Designing a minibinder against lysozyme

The target is lysozyme: MDIDKLREQLEIDEGVKYEIYKDHLGYPTCGIGHLILESDPEHGEPVGTAVSEERVKELFDKDCQVMIDECKILYPDFDNLPEEVQQIIANMMFNMGRPRLSKFKGMKAGVDSQDWQKAADEMVDSGWYRQVTNRAQRLVDRMRTVGIV

The starting binder is: MKKSLKQIYEEAHDRYFEENPGADPSYLTEEALEAIKEEVVRAAPGATPDELLALFAPAIRLLREGHRQ

This is the structural model for those sequences.
């Protein structure tokens, strides 16, 4: 899986900030949606504190590995899926986590049978699609083009 | 045999939507997340704040994005 490609897409979908900020829920955050842990050196630093591009990449690499590990739990053959399908599943995992993504059984049936149009249709048929429609539509469009290359 | 923090979260998530059948599991509300978090904290009293935050991070990101439309 191309991690640099995933990072670039998640910068678009999640946004990227090179400073500490708080979201509307009050969580201190930086980089590509990285929630600042108590163990992070950024913890306790004021809103607006600069976070370098190198640090943002380091944080993403760690967060991304956690999400890829979760992908392999739901899709044991994850590494054998087409690159674009890996990118889509990882993006969705980053966005919703395994408990919610595990409920996309119709999508998984489509992926397992290499029926990319079924997988895309099942992605549309979800509350997630309605909750984050712009991002979800981009991922649906990508799923429908798998195997067309 | 001890349930992992991830298993506790999965079960708390499933229980919430089982008890709230009108709610869509793929559409996350702030109310749903808070209820699920409370159950995880109750069921896993040894979980650290960092473990809990890392566990809920995707859900928090989803709520953040949904707020923006």
């Amino acid at each position: 899986m191309d991690i640099d490609k995933l990072r670039e897409q998640l910068e678009i979908d999640e946004g990227v900030k090179y400073e500490i900020y708080k979201d509307h829920l009050g969580y201190p955050t930086c980089g590509i949606g990285h929630l600042i842990l108590e163990s992070d050196p950024e913890h306790g630093e004021p809103v607006g504190t600069a976070v370098s591009e190198e640090r943002v990449k380091e944080l993403f690499d760690k967060d991304c590995q956690v999400m890829i590990d979760e992908c392999k739990i739901l899709y044991p053959d994850f590494d054998n899926l087409p690159e674009e399908v890996q990118q889509i599943i990882a993006n969705m995992m980053f966005n919703m986590g395994r408990p919610r993504l595990s409920k996309f059984k119709g999508m998984k049936a489509g992926v397992d049978s290499q029926d990319w149009q079924k997988a895309a249709d099942e992605m549309v048929d979800s509350g997630w699609y309605r909750q984050v429609t712009n991002r979800a539509q981009r991922l649906v469009d990508r799923m429908r083009t798998v195997g067309i290359v | 045999m001890k349930k992992s923090l991830k298993q506790i979260y999965e079960e708390a998530h499933d229980r919430y939507f089982e008890e709230n059948p009108g709610a869509d599991p793929s559409y996350l509300t702030e109310e749903a997340l808070e209820a699920i978090k409370e159950e995880v904290v109750r069921a896993a009293p040894g979980a650290t704040p960092d473990e809990l935050l890392a566990l809920f991070a995707p859900a928090i990101r989803l709520l953040r994005e949904g707020h923006r439309q």

Every structure and binding effect described here is a computed prediction, and none is an experimental finding.

1. What does H13N do in the binder's first helix? The swap is predicted to be beneficial. Histidine rests against the target's P99 and R100, whereas asparagine keeps the P99 contact and hydrogen bonds to R100. Its amide oxygen is a natural partner for arginine, which probably explains the gain. This design becomes the template, the best so far and the base for the next step.

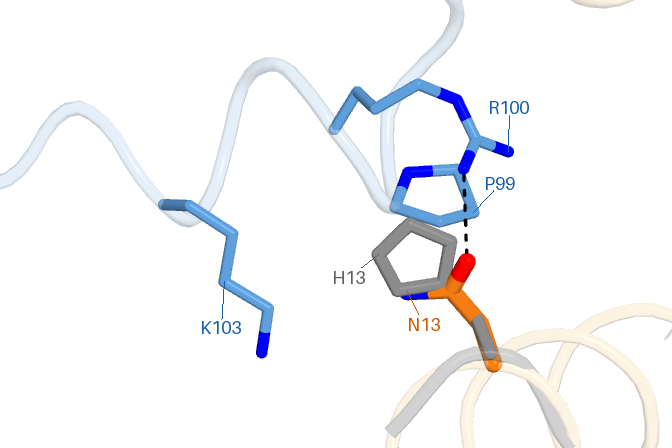
H13N is shown with the old side chain in gray, the new one in orange and the target's P99, R100 and K103 in blue. Dashes in these pictures mark polar contacts in a single prediction; the text follows the consensus of the predictions, so the two can differ.

2. How do D50S and R68K, both in the binder's third helix, fare? Together they rank worse. D50 lies against the target's L37 and E38 and hydrogen bonds to E38 and S39. Serine keeps only the bond to the E38 backbone, while K68 gives up arginine's faint contact with the target's D13 and E14. The lost contacts may outweigh any relief from removing an acid near E38. The template stays.

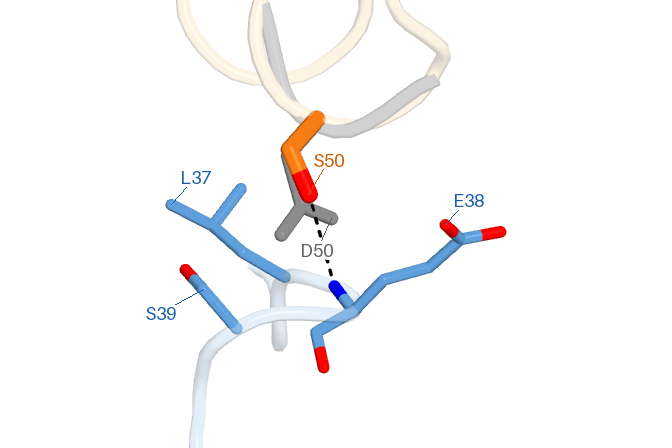
D50S is shown with the target's L37, E38 and S39.

3. What about E30M in the second helix with A59T in the third? The result is a large predicted loss, and both are dropped. Methionine meets the target's L25 just as glutamate does, and threonine, like alanine, only grazes the target's M96 and R100. The binder's L63 loses touch with L25 and its R64 reaches the target's H24, but these shifts do not explain so large a drop.

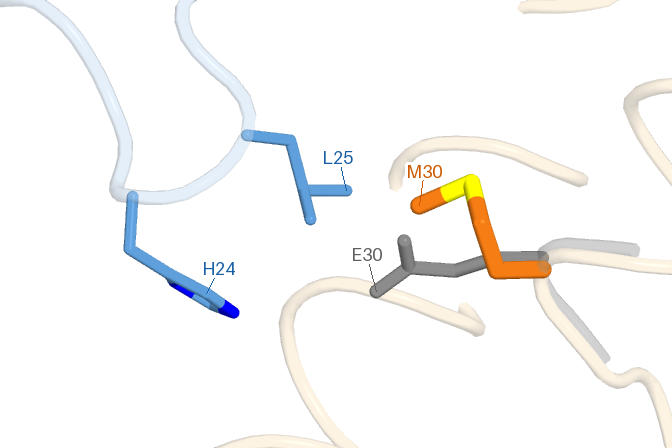
E30M appears beside the target's H24 and L25.

4. What happens with L62A and E65R in the third helix? Predicted binding is much weaker. Leucine reaches the target's N95, M96, Q131 and V132, but alanine reaches only N95. Arginine at 65 contacts the target's E14, giving up a hydrogen bond to N95 and a salt bridge to R135. The binder's Y9 and N13 also lose their bonds to the target's R100. Lost packing and lost polar partners could both matter, and neither swap is kept.

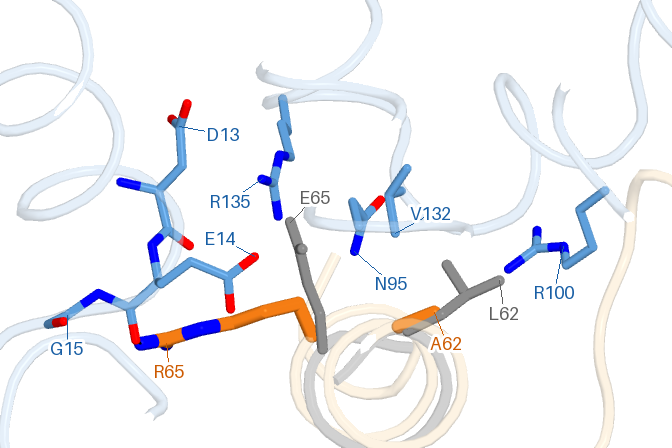
L62A and E65R are shown with target residues including E14, N95, V132 and R135.

5. How does the binder respond to E10L in the first helix and G66A in the third? This step brings a predicted gain. Position 10 trades a salt bridge with the target's R98 for nonpolar contact with P99. Alanine settles against the target's Q131, which glycine scarcely reaches, and it generally stabilizes a helix better than glycine. Either swap could be responsible, and both join the template.

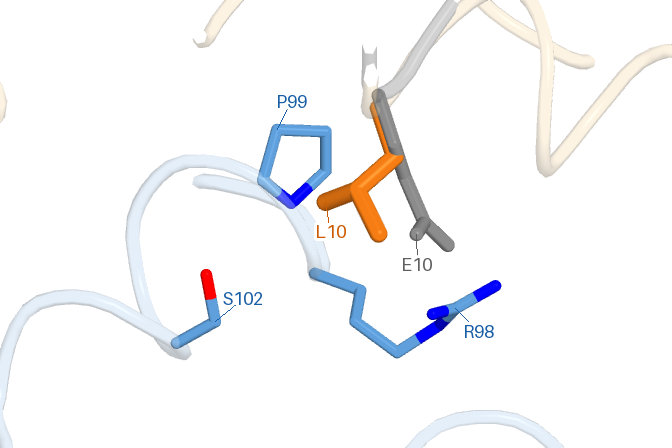
E10L is drawn with the target's R98, P99 and S102.

6. What follows from E30Q in the second helix and R64E in the third? The pair is predicted to be neutral. Glutamine keeps the contact with the target's L25 but loses a hydrogen bond to H24. Glutamate at 64 gives up a salt bridge to the target's D23 and a bond to T29, and now sits near D23's like charge. It does form hydrogen bonds to H24, which may compensate. The template is unchanged.

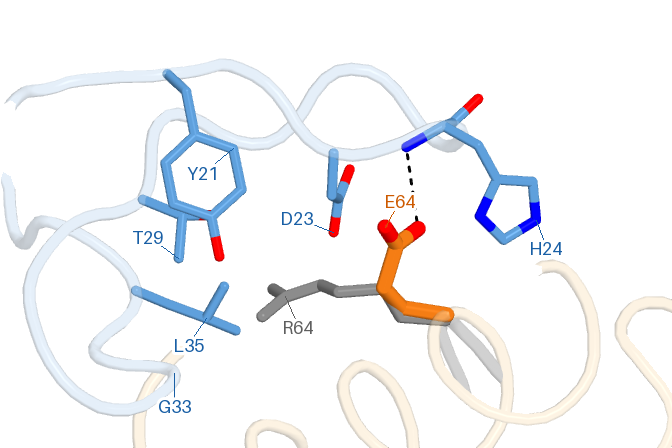
R64E is shown among target residues including D23, H24 and T29.

7. Next come S26T, in the loop after the first helix, and A54I, in the third helix: what is their effect? The design ranks better. Threonine preserves serine's contact with the target's F104 and its hydrogen bonds to the G127 and W128 backbone. Isoleucine fits against the target's L37 and V66, where alanine only brushes L37, and the binder's L10 now also meets the target's R98. Added hydrophobic contact is a plausible cause, though the swaps are not tested apart. Both enter the template.

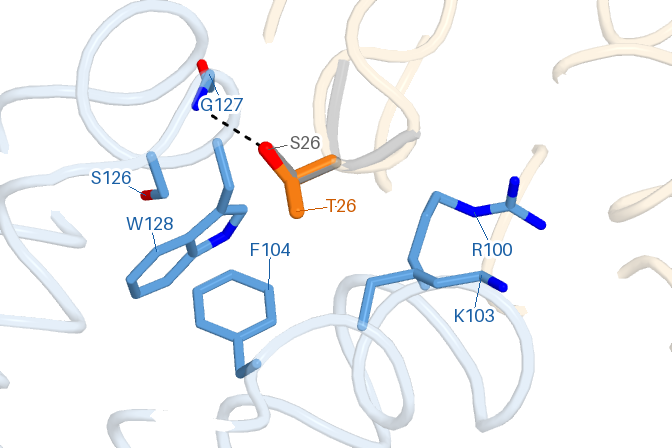
S26T is shown with target residues including F104, G127 and W128.

8. What do K6D in the first helix and R61A in the third do? They are predicted to be deleterious. Aspartate replaces a salt bridge to the target's E70 with a clash of like charges, although it pairs with the target's R98. R61 reaches the target's E14, G33 and F94 and hydrogen bonds to the backbone at G33 and F94, bonds a methyl group cannot make. Either loss might account for the result, and the template stands.

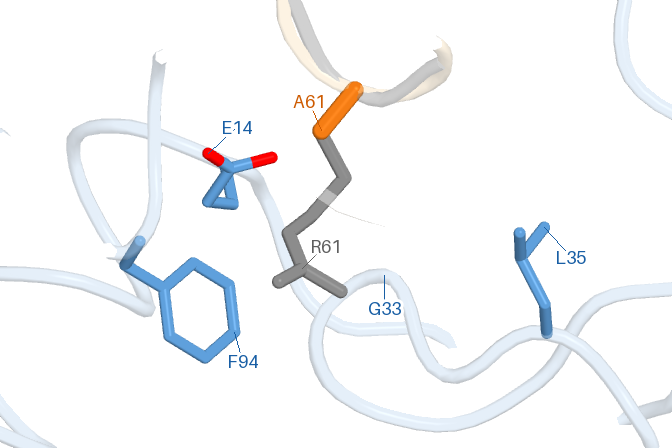
R61A is drawn with the target's E14, G33, L35 and F94.

9. How do L10Q and N13R fare together in the first helix? They rank far worse and are discarded. Glutamine keeps leucine's contact with the target's P99 but not with R98. Arginine at 13 sets a positive charge beside the target's R100, where asparagine makes a hydrogen bond, and the binder's Y9 loses its bond to R100 too. Repulsion is a reasonable suspect, though L10Q may contribute.

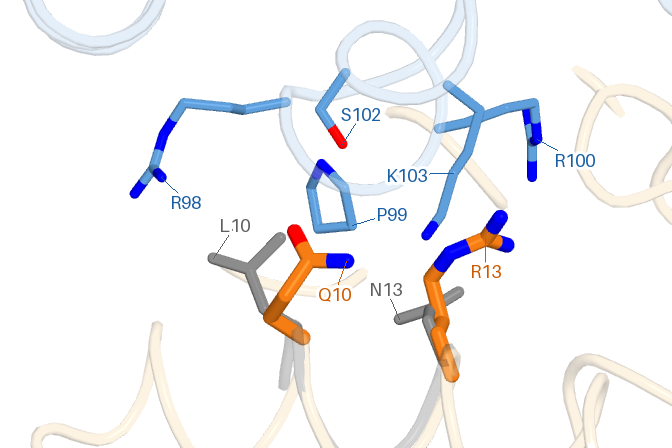
L10Q and N13R appear with target residues including R98, P99 and R100.

10. What does L28R do alone in the binder's loop? It is predicted to be severely damaging, so leucine stays. Arginine still lies against the target's R100 and keeps the backbone hydrogen bond to Q131, but it brings like charges together. The binder's Y9 and N13 lose their bonds to R100, and its L10 loses the target's R98. A long, charged side chain here seems to unsettle the neighboring contacts of the first helix.

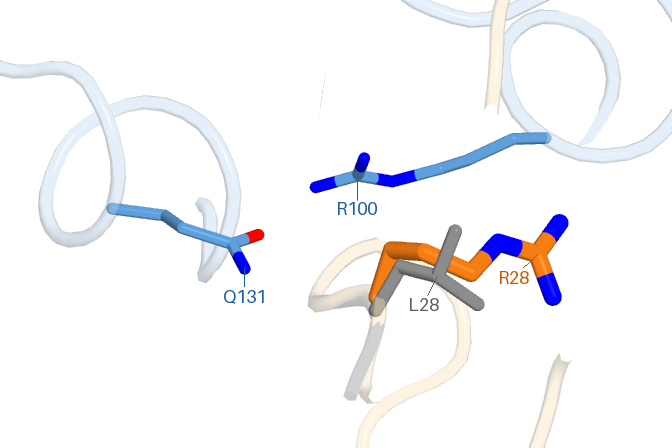
L28R is shown beside the target's R100 and Q131.

11. What about D50L and L62I in the third helix? The predicted loss is large. Leucine at 50 touches only the target's L37, and its side chain cannot replace aspartate's hydrogen bonds around E38 and S39. Isoleucine at 62, branched nearer the backbone, keeps the target's N95 and Q131 but misses V132. Steps 2 and 4 also strip contacts from these positions, suggesting that the original residues fit well. Both originals remain.

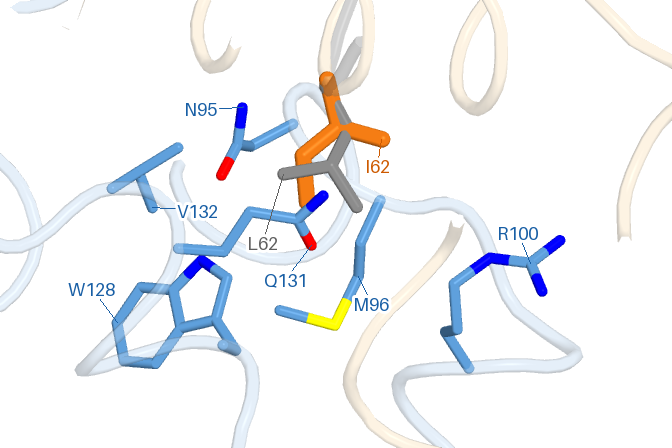
L62I is drawn among target residues including N95, Q131 and V132.

12. What happens when aromatic rings arrive through K6F in the first helix and L28Y in the loop? Predicted binding is far weaker, and the template holds. Phenylalanine touches the target's E70 but cannot form lysine's salt bridge. Tyrosine keeps leucine's contacts with the target's R100 and Q131, yet the binder's Y9, L10 and N13 lose the same contacts as in step 10. Since tyrosine is uncharged, bulk at 28 may be the shared problem.

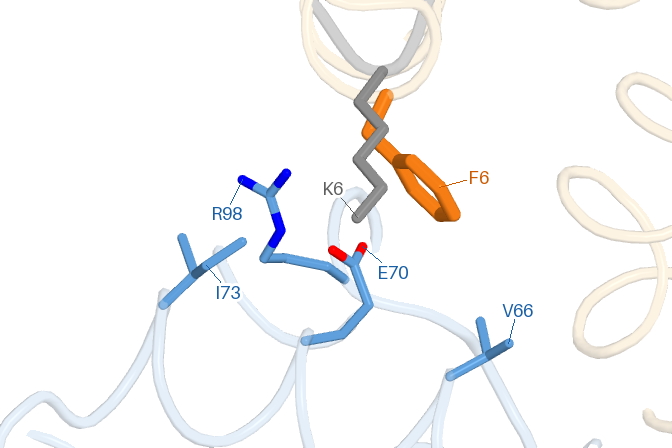
K6F is shown with the target's V66, E70, I73 and R98.

13. How do E65T and R68K play out late in the third helix? They are predicted to be tolerated, with no clear change. Threonine keeps the target's N95 and V132, replaces the R135 salt bridge with a hydrogen bond, and removes an acid from beside the target's E14. Lysine bonds to the backbone of the target's E14 instead of D13. The salt bridge thus seems dispensable, and R68K's presence here hints that D50S drives the loss in step 2. Neither swap is adopted.

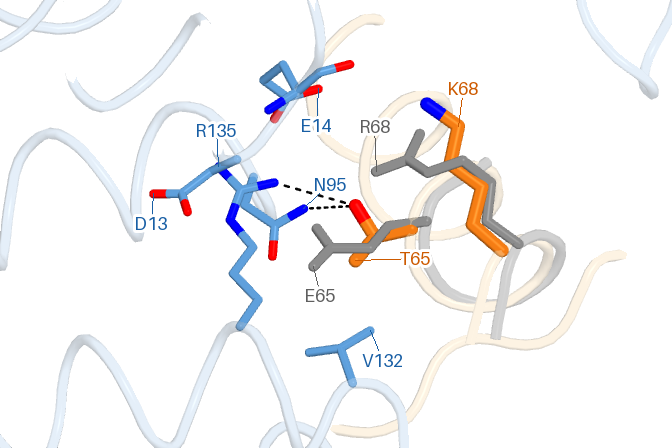
E65T and R68K appear with the target's D13, E14, N95, V132 and R135.

14. What comes of L10A in the first helix with Y27I in the binder's loop? The pair ranks worse, leaving the template as it is. Alanine loses the target's R98 and hardly reaches P99. Isoleucine keeps the target's G127 but lacks tyrosine's contact with Q131, which the binder's L62 also loses. Both new side chains are smaller, so thinner packing is a likely cause.

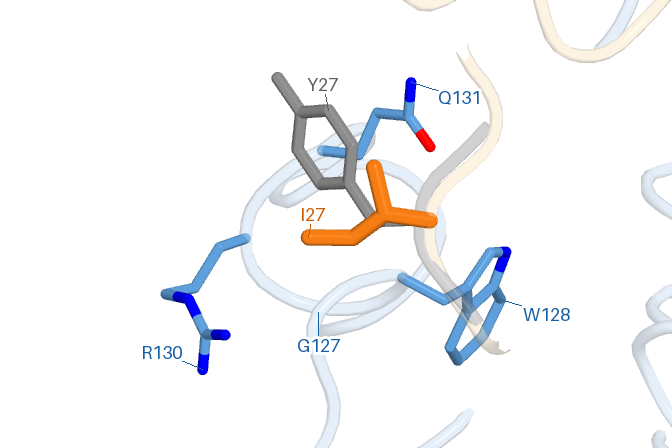
Y27I is drawn with the target's G127, W128, R130 and Q131.

15. What is the effect of K6Y in the first helix and R64W in the third? It is a predicted loss, and neither is kept. Tyrosine touches the target's E70 without a salt bridge. Tryptophan lies against the target's Y21, D23 and H24, but forfeits arginine's salt bridge to D23 and hydrogen bonds to T29 and G33. Unlike the glutamate of step 6, it makes no replacement bonds, so polar contact may matter more at 64 than charge does.

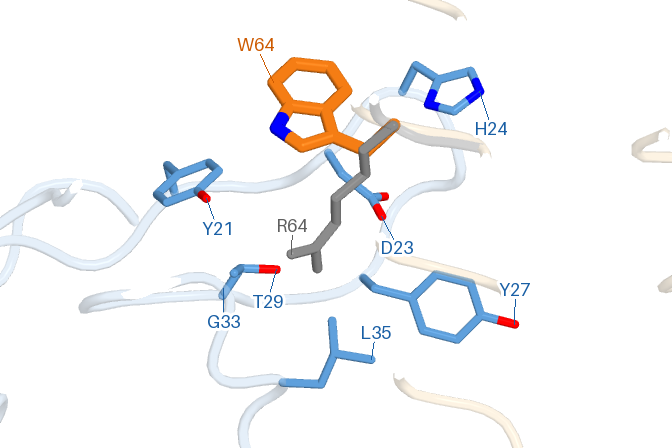
R64W is shown among target residues including Y21, D23, H24 and T29.

16. How do L10E in the first helix and L63V in the third compare with the template? They are predicted to be neutral and are not adopted. Glutamate regains its salt bridge to the target's R98 while losing P99, and valine, like leucine, contacts the target's L25. Position 10 appears to accept either charge pairing or packing. That hints that G66A matters in step 5, although no design isolates it.

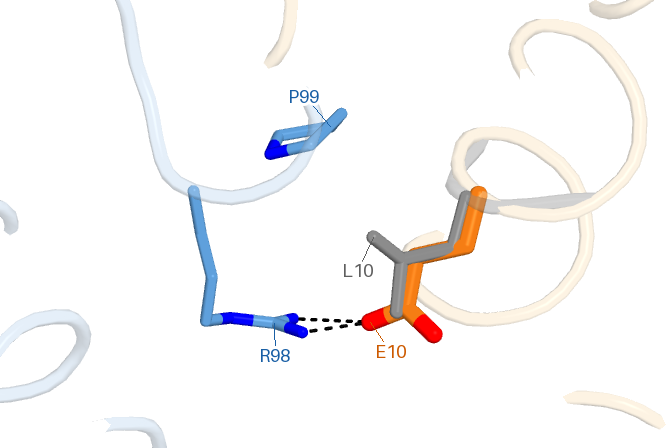
L10E appears beside the target's R98 and P99.

The best design overall is the template from step 7, which carries E10L, H13N, S26T, A54I and G66A. It ranks far better than the start, and its interface is predicted with confidence.

Its sequence is: MKKSLKQIYLEANDRYFEENPGADPTYLTEEALEAIKEEVVRAAPGATPDELLILFAPAIRLLREAHRQ

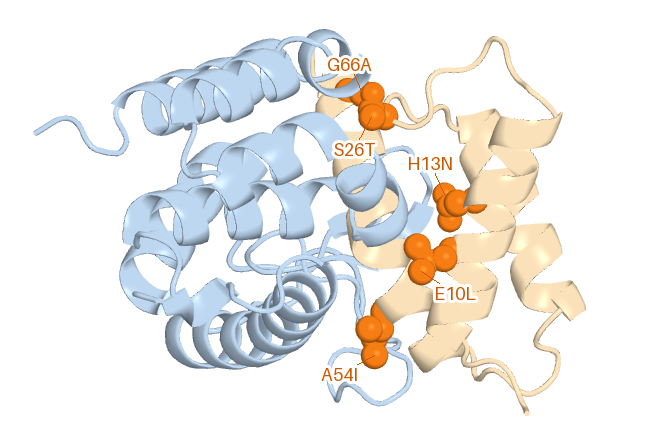
The final complex shows the target in pale blue and the binder in pale orange, with side chains that differ from the start as orange spheres.

What does this lysozyme want from a binder? The clearest predictions concern the target's R100, where they favor asparagine at binder position 13, hydrogen bonding alongside Y9, and leucine rather than anything larger at 28. Positive charge beside R100 is best avoided. Nearby, the favored design has lysine at 6 to pair with the target's E70 and leucine at 10, though glutamate also appears to serve. In the binder's loop, T26 bonds to the target's backbone and Y27 covers the target's G127 and Q131.

Along the third helix, the predictions favor nonpolar side chains at 54, 62 and 66: isoleucine against the target's L37 and V66, leucine reaching V132, and alanine against Q131. They also favor hydrogen bonding from aspartate at 50 and arginine at 61, with polar residues at 64 and 65, where the salt bridges look replaceable. Designs that shorten R61 or L62, remove the bonds of D50, place a ring at 6 or 64, or put arginine at 65 all rank worse. Each comes from paired swaps, so these warnings are less certain than the one against L28R.